The starting design is an antibody Fv modelled against the Stage 0 sporulation protein A homolog from Acetobacterium.

Target: MNNQIACYIADDSSLIRKIMSGICDEMGLSVLAEYENGDSMYESLTMLERTSPDVIFLDINMPGRSGKDLLDLLLDLNPEFIIIIVSSVDDTLLIKECLELGASNFIHKNTGKNAMKEIITTTLKNNGLV

Starting design: VH: QVQLQQSRAELARPGASVKMSCKASGYNFTLHAIQWVKQRPGQALEWIGYILLFAGIKKNNQKFKDKATLTADKSSSTAYMQLSSLTSDDSAVYYCARYDELDAYWGQGTTLTVSS VL: DIVLTQSPAILSVTPGDSVSLSCRASQSVDIDLHWYQQRSHESPRLLITYAEHRASGIPSRFSGNGSGTDFTLNINSVETEDFGMYFCQQDSPDPDTFGGGTKLEIK

Structure prediction before any mutation:
Amino acid sequence: MNNQIACYIADDSSLIRKIMSGICDEMGLSVLAEYENGDSMYESLTMLERTSPDVIFLDINMPGRSGKDLLDLLLDLNPEFIIIIVSSVDDTLLIKECLELGASNFIHKNTGKNAMKEIITTTLKNNGLV
Amino acid sequence: QVQLQQSRAELARPGASVKMSCKASGYNFTLHAIQWVKQRPGQALEWIGYILLFAGIKKNNQKFKDKATLTADKSSSTAYMQLSSLTSDDSAVYYCARYDELDAYWGQGTTLTVSS
Amino acid sequence: DIVLTQSPAILSVTPGDSVSLSCRASQSVDIDLHWYQQRSHESPRLLITYAEHRASGIPSRFSGNGSGTDFTLNINSVETEDFGMYFCQQDSPDPDTFGGGTKLEIK
């Protein structure tokens, strides 16, 4: 019934997940699930345990599986996923590589809430969802 | 370590313009927004706006739309704010700031005095 | 614009006292409420972010709580370096706004 944009949030920080969930609420986006790491999110998606999202907010933290590898796996699973990287990474080369791999945008965790909303809005418009 | 170094105090006449700077160091300048804030003595701080080069975004508080112009130079890691059509109400200390997840970094402030 | 109303305007205390400073928003800002300290002739210093999270390097005698419209900054056992101005700030809707401040001064 609802045309509401569905989201997943994957970040190991409970504060970041709460901030992003609050932003989604303010923008009218539906947060269907939250994950503390990308691997558990990927496992959940492959098992079809819940409704798939339109948008994934993904932290690309580095230990273990690289965020680039996870990004590849998610887009292999569904190339229509709109993946917005939300991370404290300051490595511009890594960020450019994620965008080249198919991430839709990047938000630094310390960008400020109003700027985060603007980046999300632009990303949704560029992908025809608003 | 993150550091924001602001330009020196300014003295200006009414009707003039001034351009202040905020030089950033210790981090990747383009990935973080630089906020600007006005503080007049005995009054609440006022948010002016921000600039974020990576996303190509800048935004002003509507109150400052025609007063403040925000720019930045990637090569020098410097943010700028130009104040135009100065009046005595523009006399204040102006801060640049960068927010972190659990921290905030503020410049030392630039004092502007507008007098005839 | 969201108006943040701080009370009391002035709080006079003796070092060692514990105090609570109030910030009330004109409409809900959820948890997007932040507390700053500003000593005379200094830049603001972030104390508490997102209502209850201490900024890096802030002593544990500072704590915050609240959500929605009513927020409190607590200072347990005030020390001499704590005297100065305290502001709340919200960044939920545009524009960001600040409270008028509470001056914490020595009795």

Binder residues are marked HC (heavy chain) or LC (light chain), numbered sequentially along each. The HC loops span target Asp90 to Ile119, while the LC meets target Leu15, Lys18, Ile19, Glu26 and Lys113. All structures and outcomes here are predictions, with no affinity measurements behind them.

## Trial 1

Problem: HC Ile57 rests against target Glu118 and Ile119. What follows from changing isoleucine 57 to tryptophan?

Solution: The variant is a far poorer predicted binder. No reliable pose emerges; perhaps the large ring cannot fit against this helix.

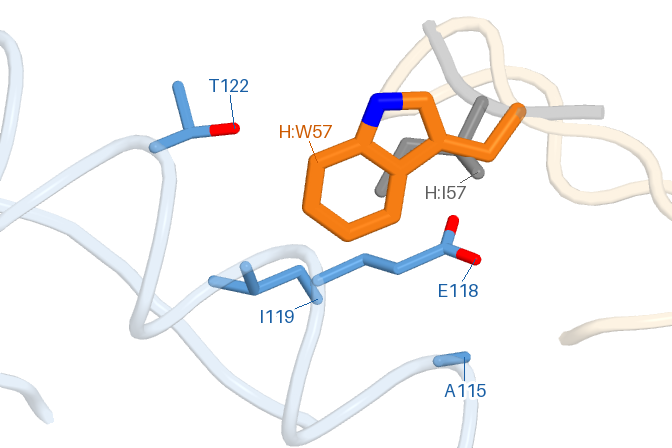
HC isoleucine 57 (gray) to tryptophan (orange), near target Glu118 and Ile119 (blue). In every panel, a dashed line is a polar contact in that particular model; the text goes by what most predictions agree on, which may be fewer bonds.

## Trial 2

Problem: LC proline 93 goes to alanine and LC aspartate 96 to glutamate. Both originals graze target Asn114. What happens?

Solution: The calculation favors the pair, which becomes the template, the basis for further replacements. LC Glu96 hydrogen-bonds to target Asn114, plausibly through its longer reach. LC Ala93 makes no lasting contact but could still contribute.

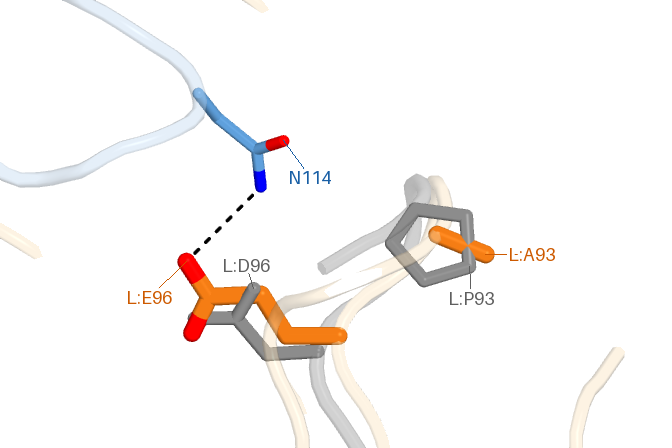
LC proline 93 to alanine and aspartate 96 to glutamate, near target Asn114.

## Trial 3

Problem: HC Phe54 touches target Ile95 and Phe106; LC Ser92's backbone hydrogen-bonds to target Lys117. What about phenylalanine 54 to tryptophan with serine 92 to aspartate?

Solution: This is a poorer predicted binder. HC Trp54 adds target Leu99. LC Asp92 forms a salt bridge with target Lys113 but approaches target Glu26, which may repel it.

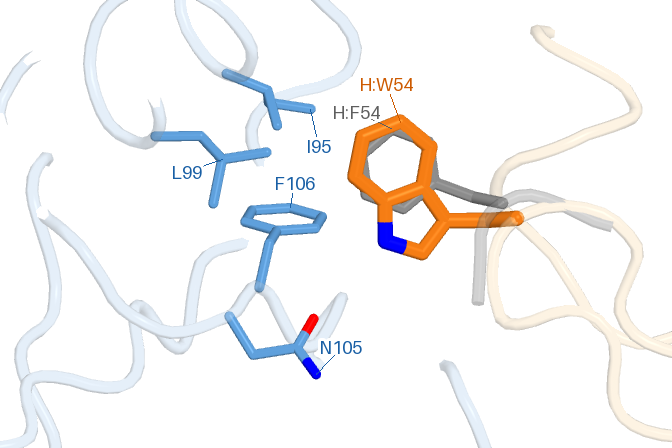
HC phenylalanine 54 to tryptophan, near target Ile95, Leu99 and Phe106.

## Trial 4

Problem: How does HC phenylalanine 54 to tryptophan, beside target Ile95 and Phe106, fare alone?

Solution: It is disfavored by the calculation. The tryptophan reaches target Leu99 and hydrogen-bonds to target Phe106's backbone, while HC Lys59 pairs with target Glu118. These gains leave the result unexplained.

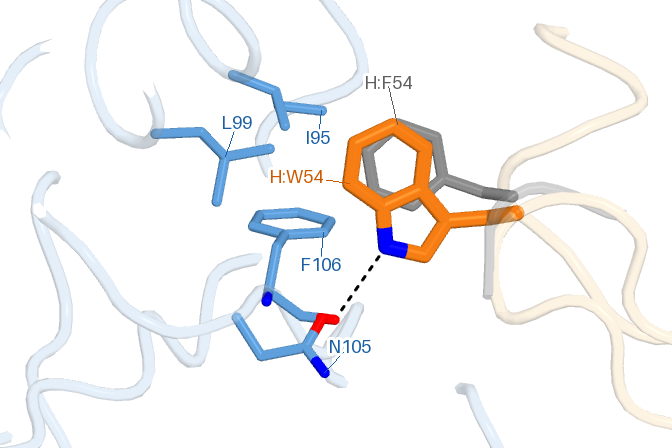
HC phenylalanine 54 to tryptophan, beside target Leu99 and Phe106.

## Trial 5

Problem: HC Glu101 touches target Ile16, and its backbone hydrogen-bonds to target Asn110. What does glutamate 101 to isoleucine do?

Solution: A better predicted binder results and becomes the template. Isoleucine keeps both contacts and adds target Lys109. A hydrocarbon probably suits this spot because burying it, unlike burying a charge, costs little hydration.

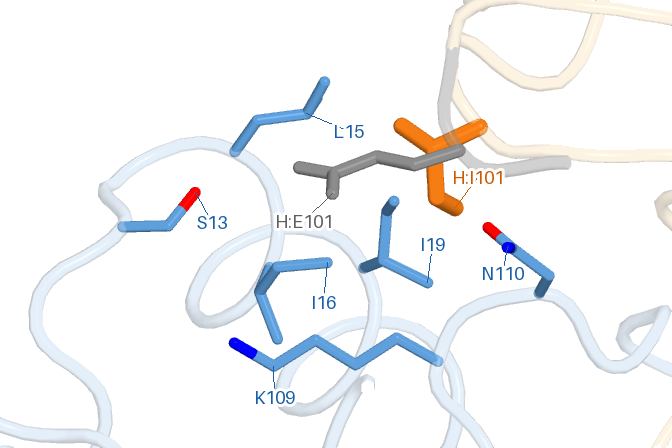
HC glutamate 101 to isoleucine, near target Ile16, Lys109 and Asn110.

## Trial 6

Problem: LC Asp32 forms a salt bridge with target Lys113, close to target Glu26. What if aspartate 32 to glutamine accompanies HC phenylalanine 54 to tryptophan, at target Ile95 and Phe106?

Solution: Favored by the calculation, both enter the template. HC Trp54 lies against target Phe106, and LC Gln32 only brushes target Ile19 and Lys113. LC Ser92 shifts its hydrogen bonding from target Lys117 to Lys113. Since tryptophan alone lost earlier, relief of charge repulsion is a plausible cause, though glutamine is untested alone.

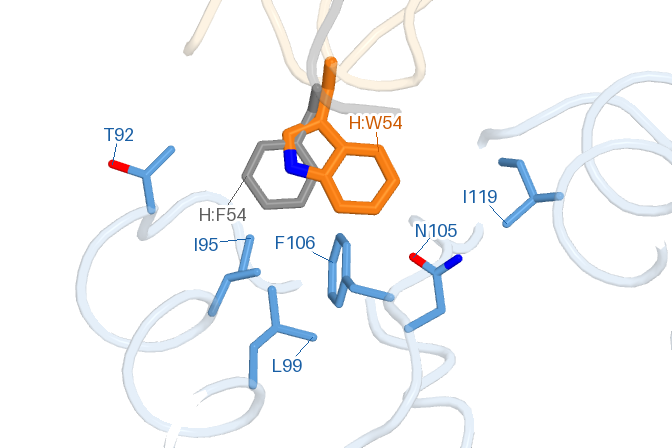
HC phenylalanine 54 to tryptophan, near target Ile95 and Phe106.

## Trial 7

Problem: HC Leu31 contacts target Asp90, Thr92 and Ile95; LC Ser92 hydrogen-bonds to target Lys113. How do leucine 31 to phenylalanine and serine 92 to asparagine fare?

Solution: The calculation disfavors them. HC Phe31 additionally reaches target Phe106 and His108, and LC Asn92 keeps serine's bonds, so the contacts offer no clear reason.

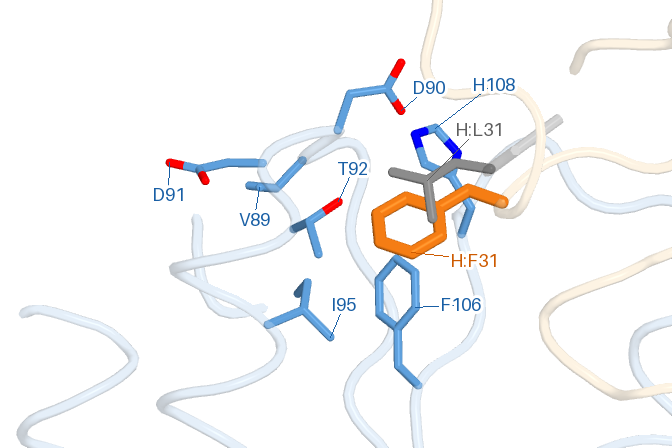
HC leucine 31 to phenylalanine, near target Asp90, Ile95 and His108.

## Trial 8

Problem: HC Asp100 hydrogen-bonds to target Asn110; LC His53 touches target Leu15. What about aspartate 100 to threonine with histidine 53 to tyrosine?

Solution: The pair makes a poorer predicted binder. Both positions keep their neighbors, but the hydrogen bond disappears, which may be the cost.

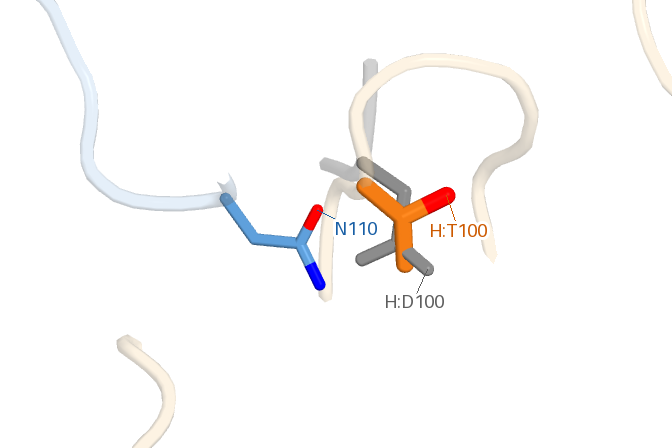
HC aspartate 100 to threonine, near target Asn110.

## Trial 9

Problem: HC Ala33 has no stable contact, LC Ile31 touches target Lys18, and LC Asp94 grazes target Asn114. What follows from alanine 33 to proline, isoleucine 31 to phenylalanine and aspartate 94 to glutamate?

Solution: This better predicted binder becomes the template. HC Pro33 meets target Thr111, LC Phe31 adds target Ile19, and LC Glu94 settles against target Asn114. HC Lys59 gains a salt bridge to target Glu118. Fuller surface coverage probably helps, but the credit cannot be divided.

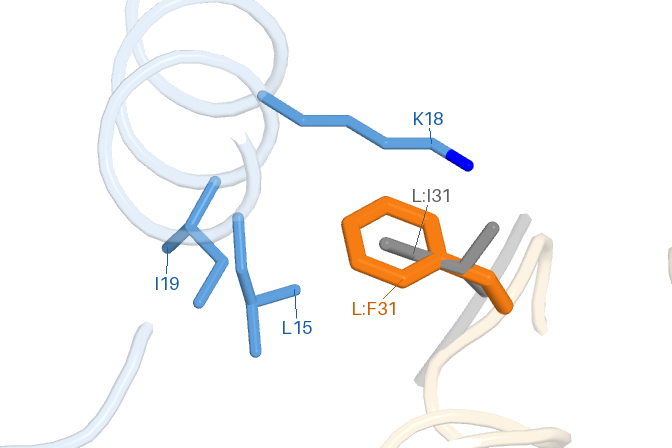
LC isoleucine 31 to phenylalanine, near target Lys18 and Ile19.

## Trial 10

Problem: HC His32 hydrogen-bonds to target Asp90 and Asn110 and touches target His108. What does histidine 32 to lysine do?

Solution: Lysine is disfavored by the calculation. It contacts target His108 and Asn110 but loses both hydrogen bonds, suggesting that a flexible amine cannot replace the ring's geometry.

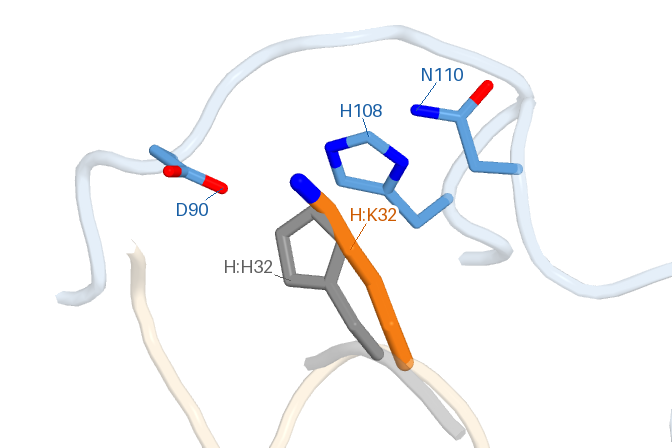
HC histidine 32 to lysine, near target Asp90, His108 and Asn110.

## Trial 11

Problem: HC Ile57 contacts target Glu118 and Ile119; LC Phe31 and Tyr50 together cover target Leu15, Lys18 and Ile19. What about isoleucine 57 to valine, phenylalanine 31 to leucine and tyrosine 50 to lysine?

Solution: The result is a far poorer predicted binder, with no dependable placement. Trimming two hydrophobic patches at once may be responsible.

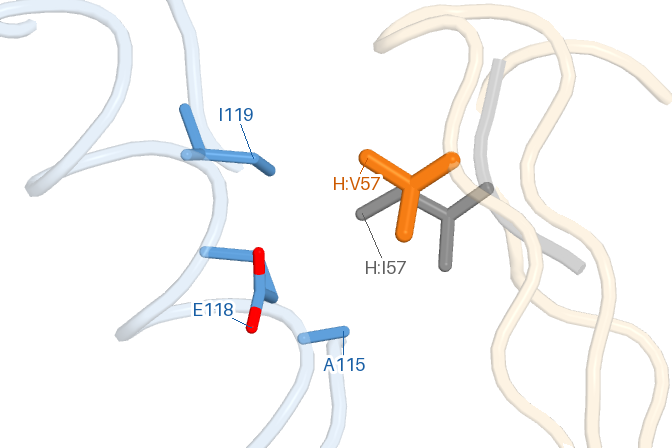
HC isoleucine 57 to valine, near target Glu118 and Ile119.

## Trial 12

Problem: HC Leu31 rests on target Asp90 and Ile95; LC Ala93 skims target Asn114. How do leucine 31 to asparagine and alanine 93 to tyrosine fare?

Solution: The calculation strongly disfavors them. HC Asn31 makes only glancing contacts, LC Tyr93 finds no steady partner, and HC Trp54 loses target Ile95 and its bond to target Phe106. Removing leucine may loosen a shared hydrophobic cluster.

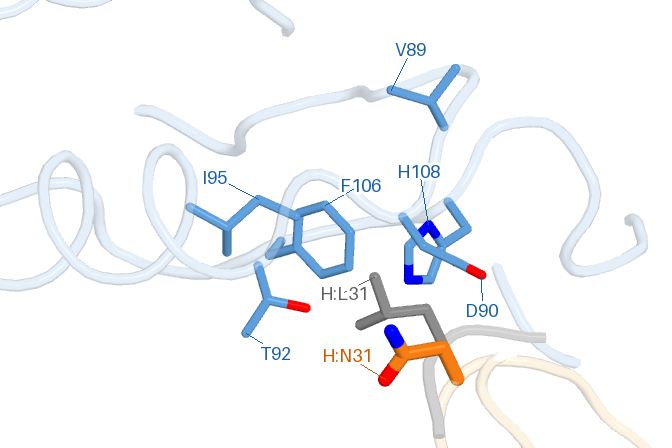
HC leucine 31 to asparagine, near target Asp90 and Ile95.

## Trial 13

Problem: HC Arg98 brushes target Asn110, to which HC Asp100 hydrogen-bonds. What follows from arginine 98 to glycine and aspartate 100 to glutamate?

Solution: A poorer predicted binder emerges. HC Gly98 has no lasting contact, and HC Glu100 touches target Asn110 without bonding. Glutamate may be too long, or glycine may slacken the loop.

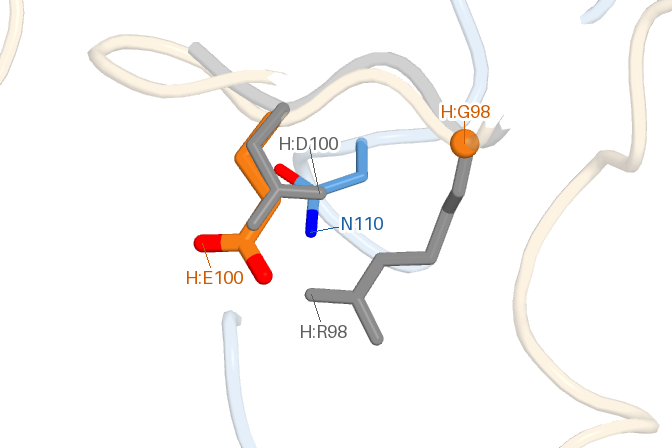
HC arginine 98 to glycine and aspartate 100 to glutamate, near target Asn110.

## Trial 14

Problem: HC Tyr27 grazes target Asp90, HC Asp100 hydrogen-bonds to target Asn110, and LC His53 touches target Leu15. What about tyrosine 27 to asparagine, aspartate 100 to asparagine and histidine 53 to phenylalanine?

Solution: The set is disfavored by the calculation. HC Asn27 hydrogen-bonds to target Asp90 and the other two keep their contacts. However, HC Asn28, HC His32 and LC Ser92 each lose a hydrogen bond, possibly outweighing the gain.

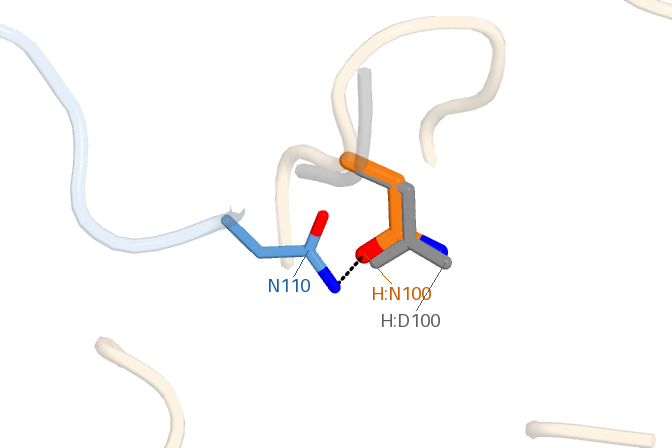
HC aspartate 100 to asparagine, near target Asn110.

## The final design

The best design comes from trial 9, retains the replacements of trials 2, 5 and 6, and is a far better predicted binder than the start.

Final design: VH: QVQLQQSRAELARPGASVKMSCKASGYNFTLHPIQWVKQRPGQALEWIGYILLWAGIKKNNQKFKDKATLTADKSSSTAYMQLSSLTSDDSAVYYCARYDILDAYWGQGTTLTVSS VL: DIVLTQSPAILSVTPGDSVSLSCRASQSVDFQLHWYQQRSHESPRLLITYAEHRASGIPSRFSGNGSGTDFTLNINSVETEDFGMYFCQQDSAEPETFGGGTKLEIK

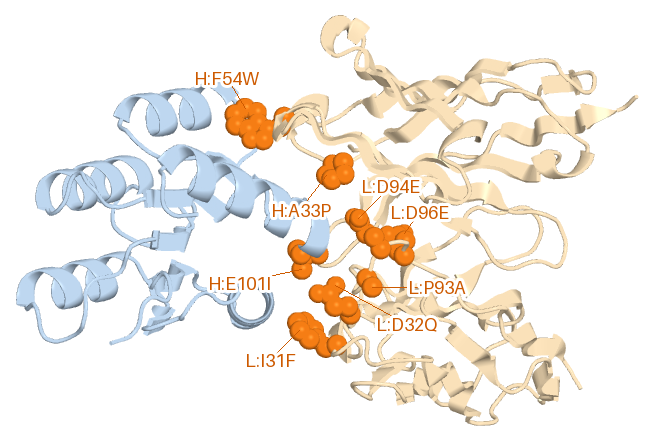
The final complex, with target pale blue, binder pale orange and replaced side chains as orange spheres.

The predictions favor hydrophobic cover on three patches: HC Leu31 and an aromatic HC 54 around target Ile95 and Phe106; HC Ile57 on target Ile119; and HC Ile101, LC Phe31 and LC Tyr50 along target Leu15 to Ile19. Between these, they favor hydrogen bonds from HC Asn28, His32 and Asp100 to target Asp90 and Asn110, neutral polar LC Gln32 and Ser92 at target Lys113, and LC glutamates near target Asn114.

They disfavor tryptophan at HC 57 and lysine at HC 32. Less certainly, because the replacements come in groups, they argue against acids near target Glu26, smaller or polar residues on the hydrophobic patches, and replacing HC Asp100.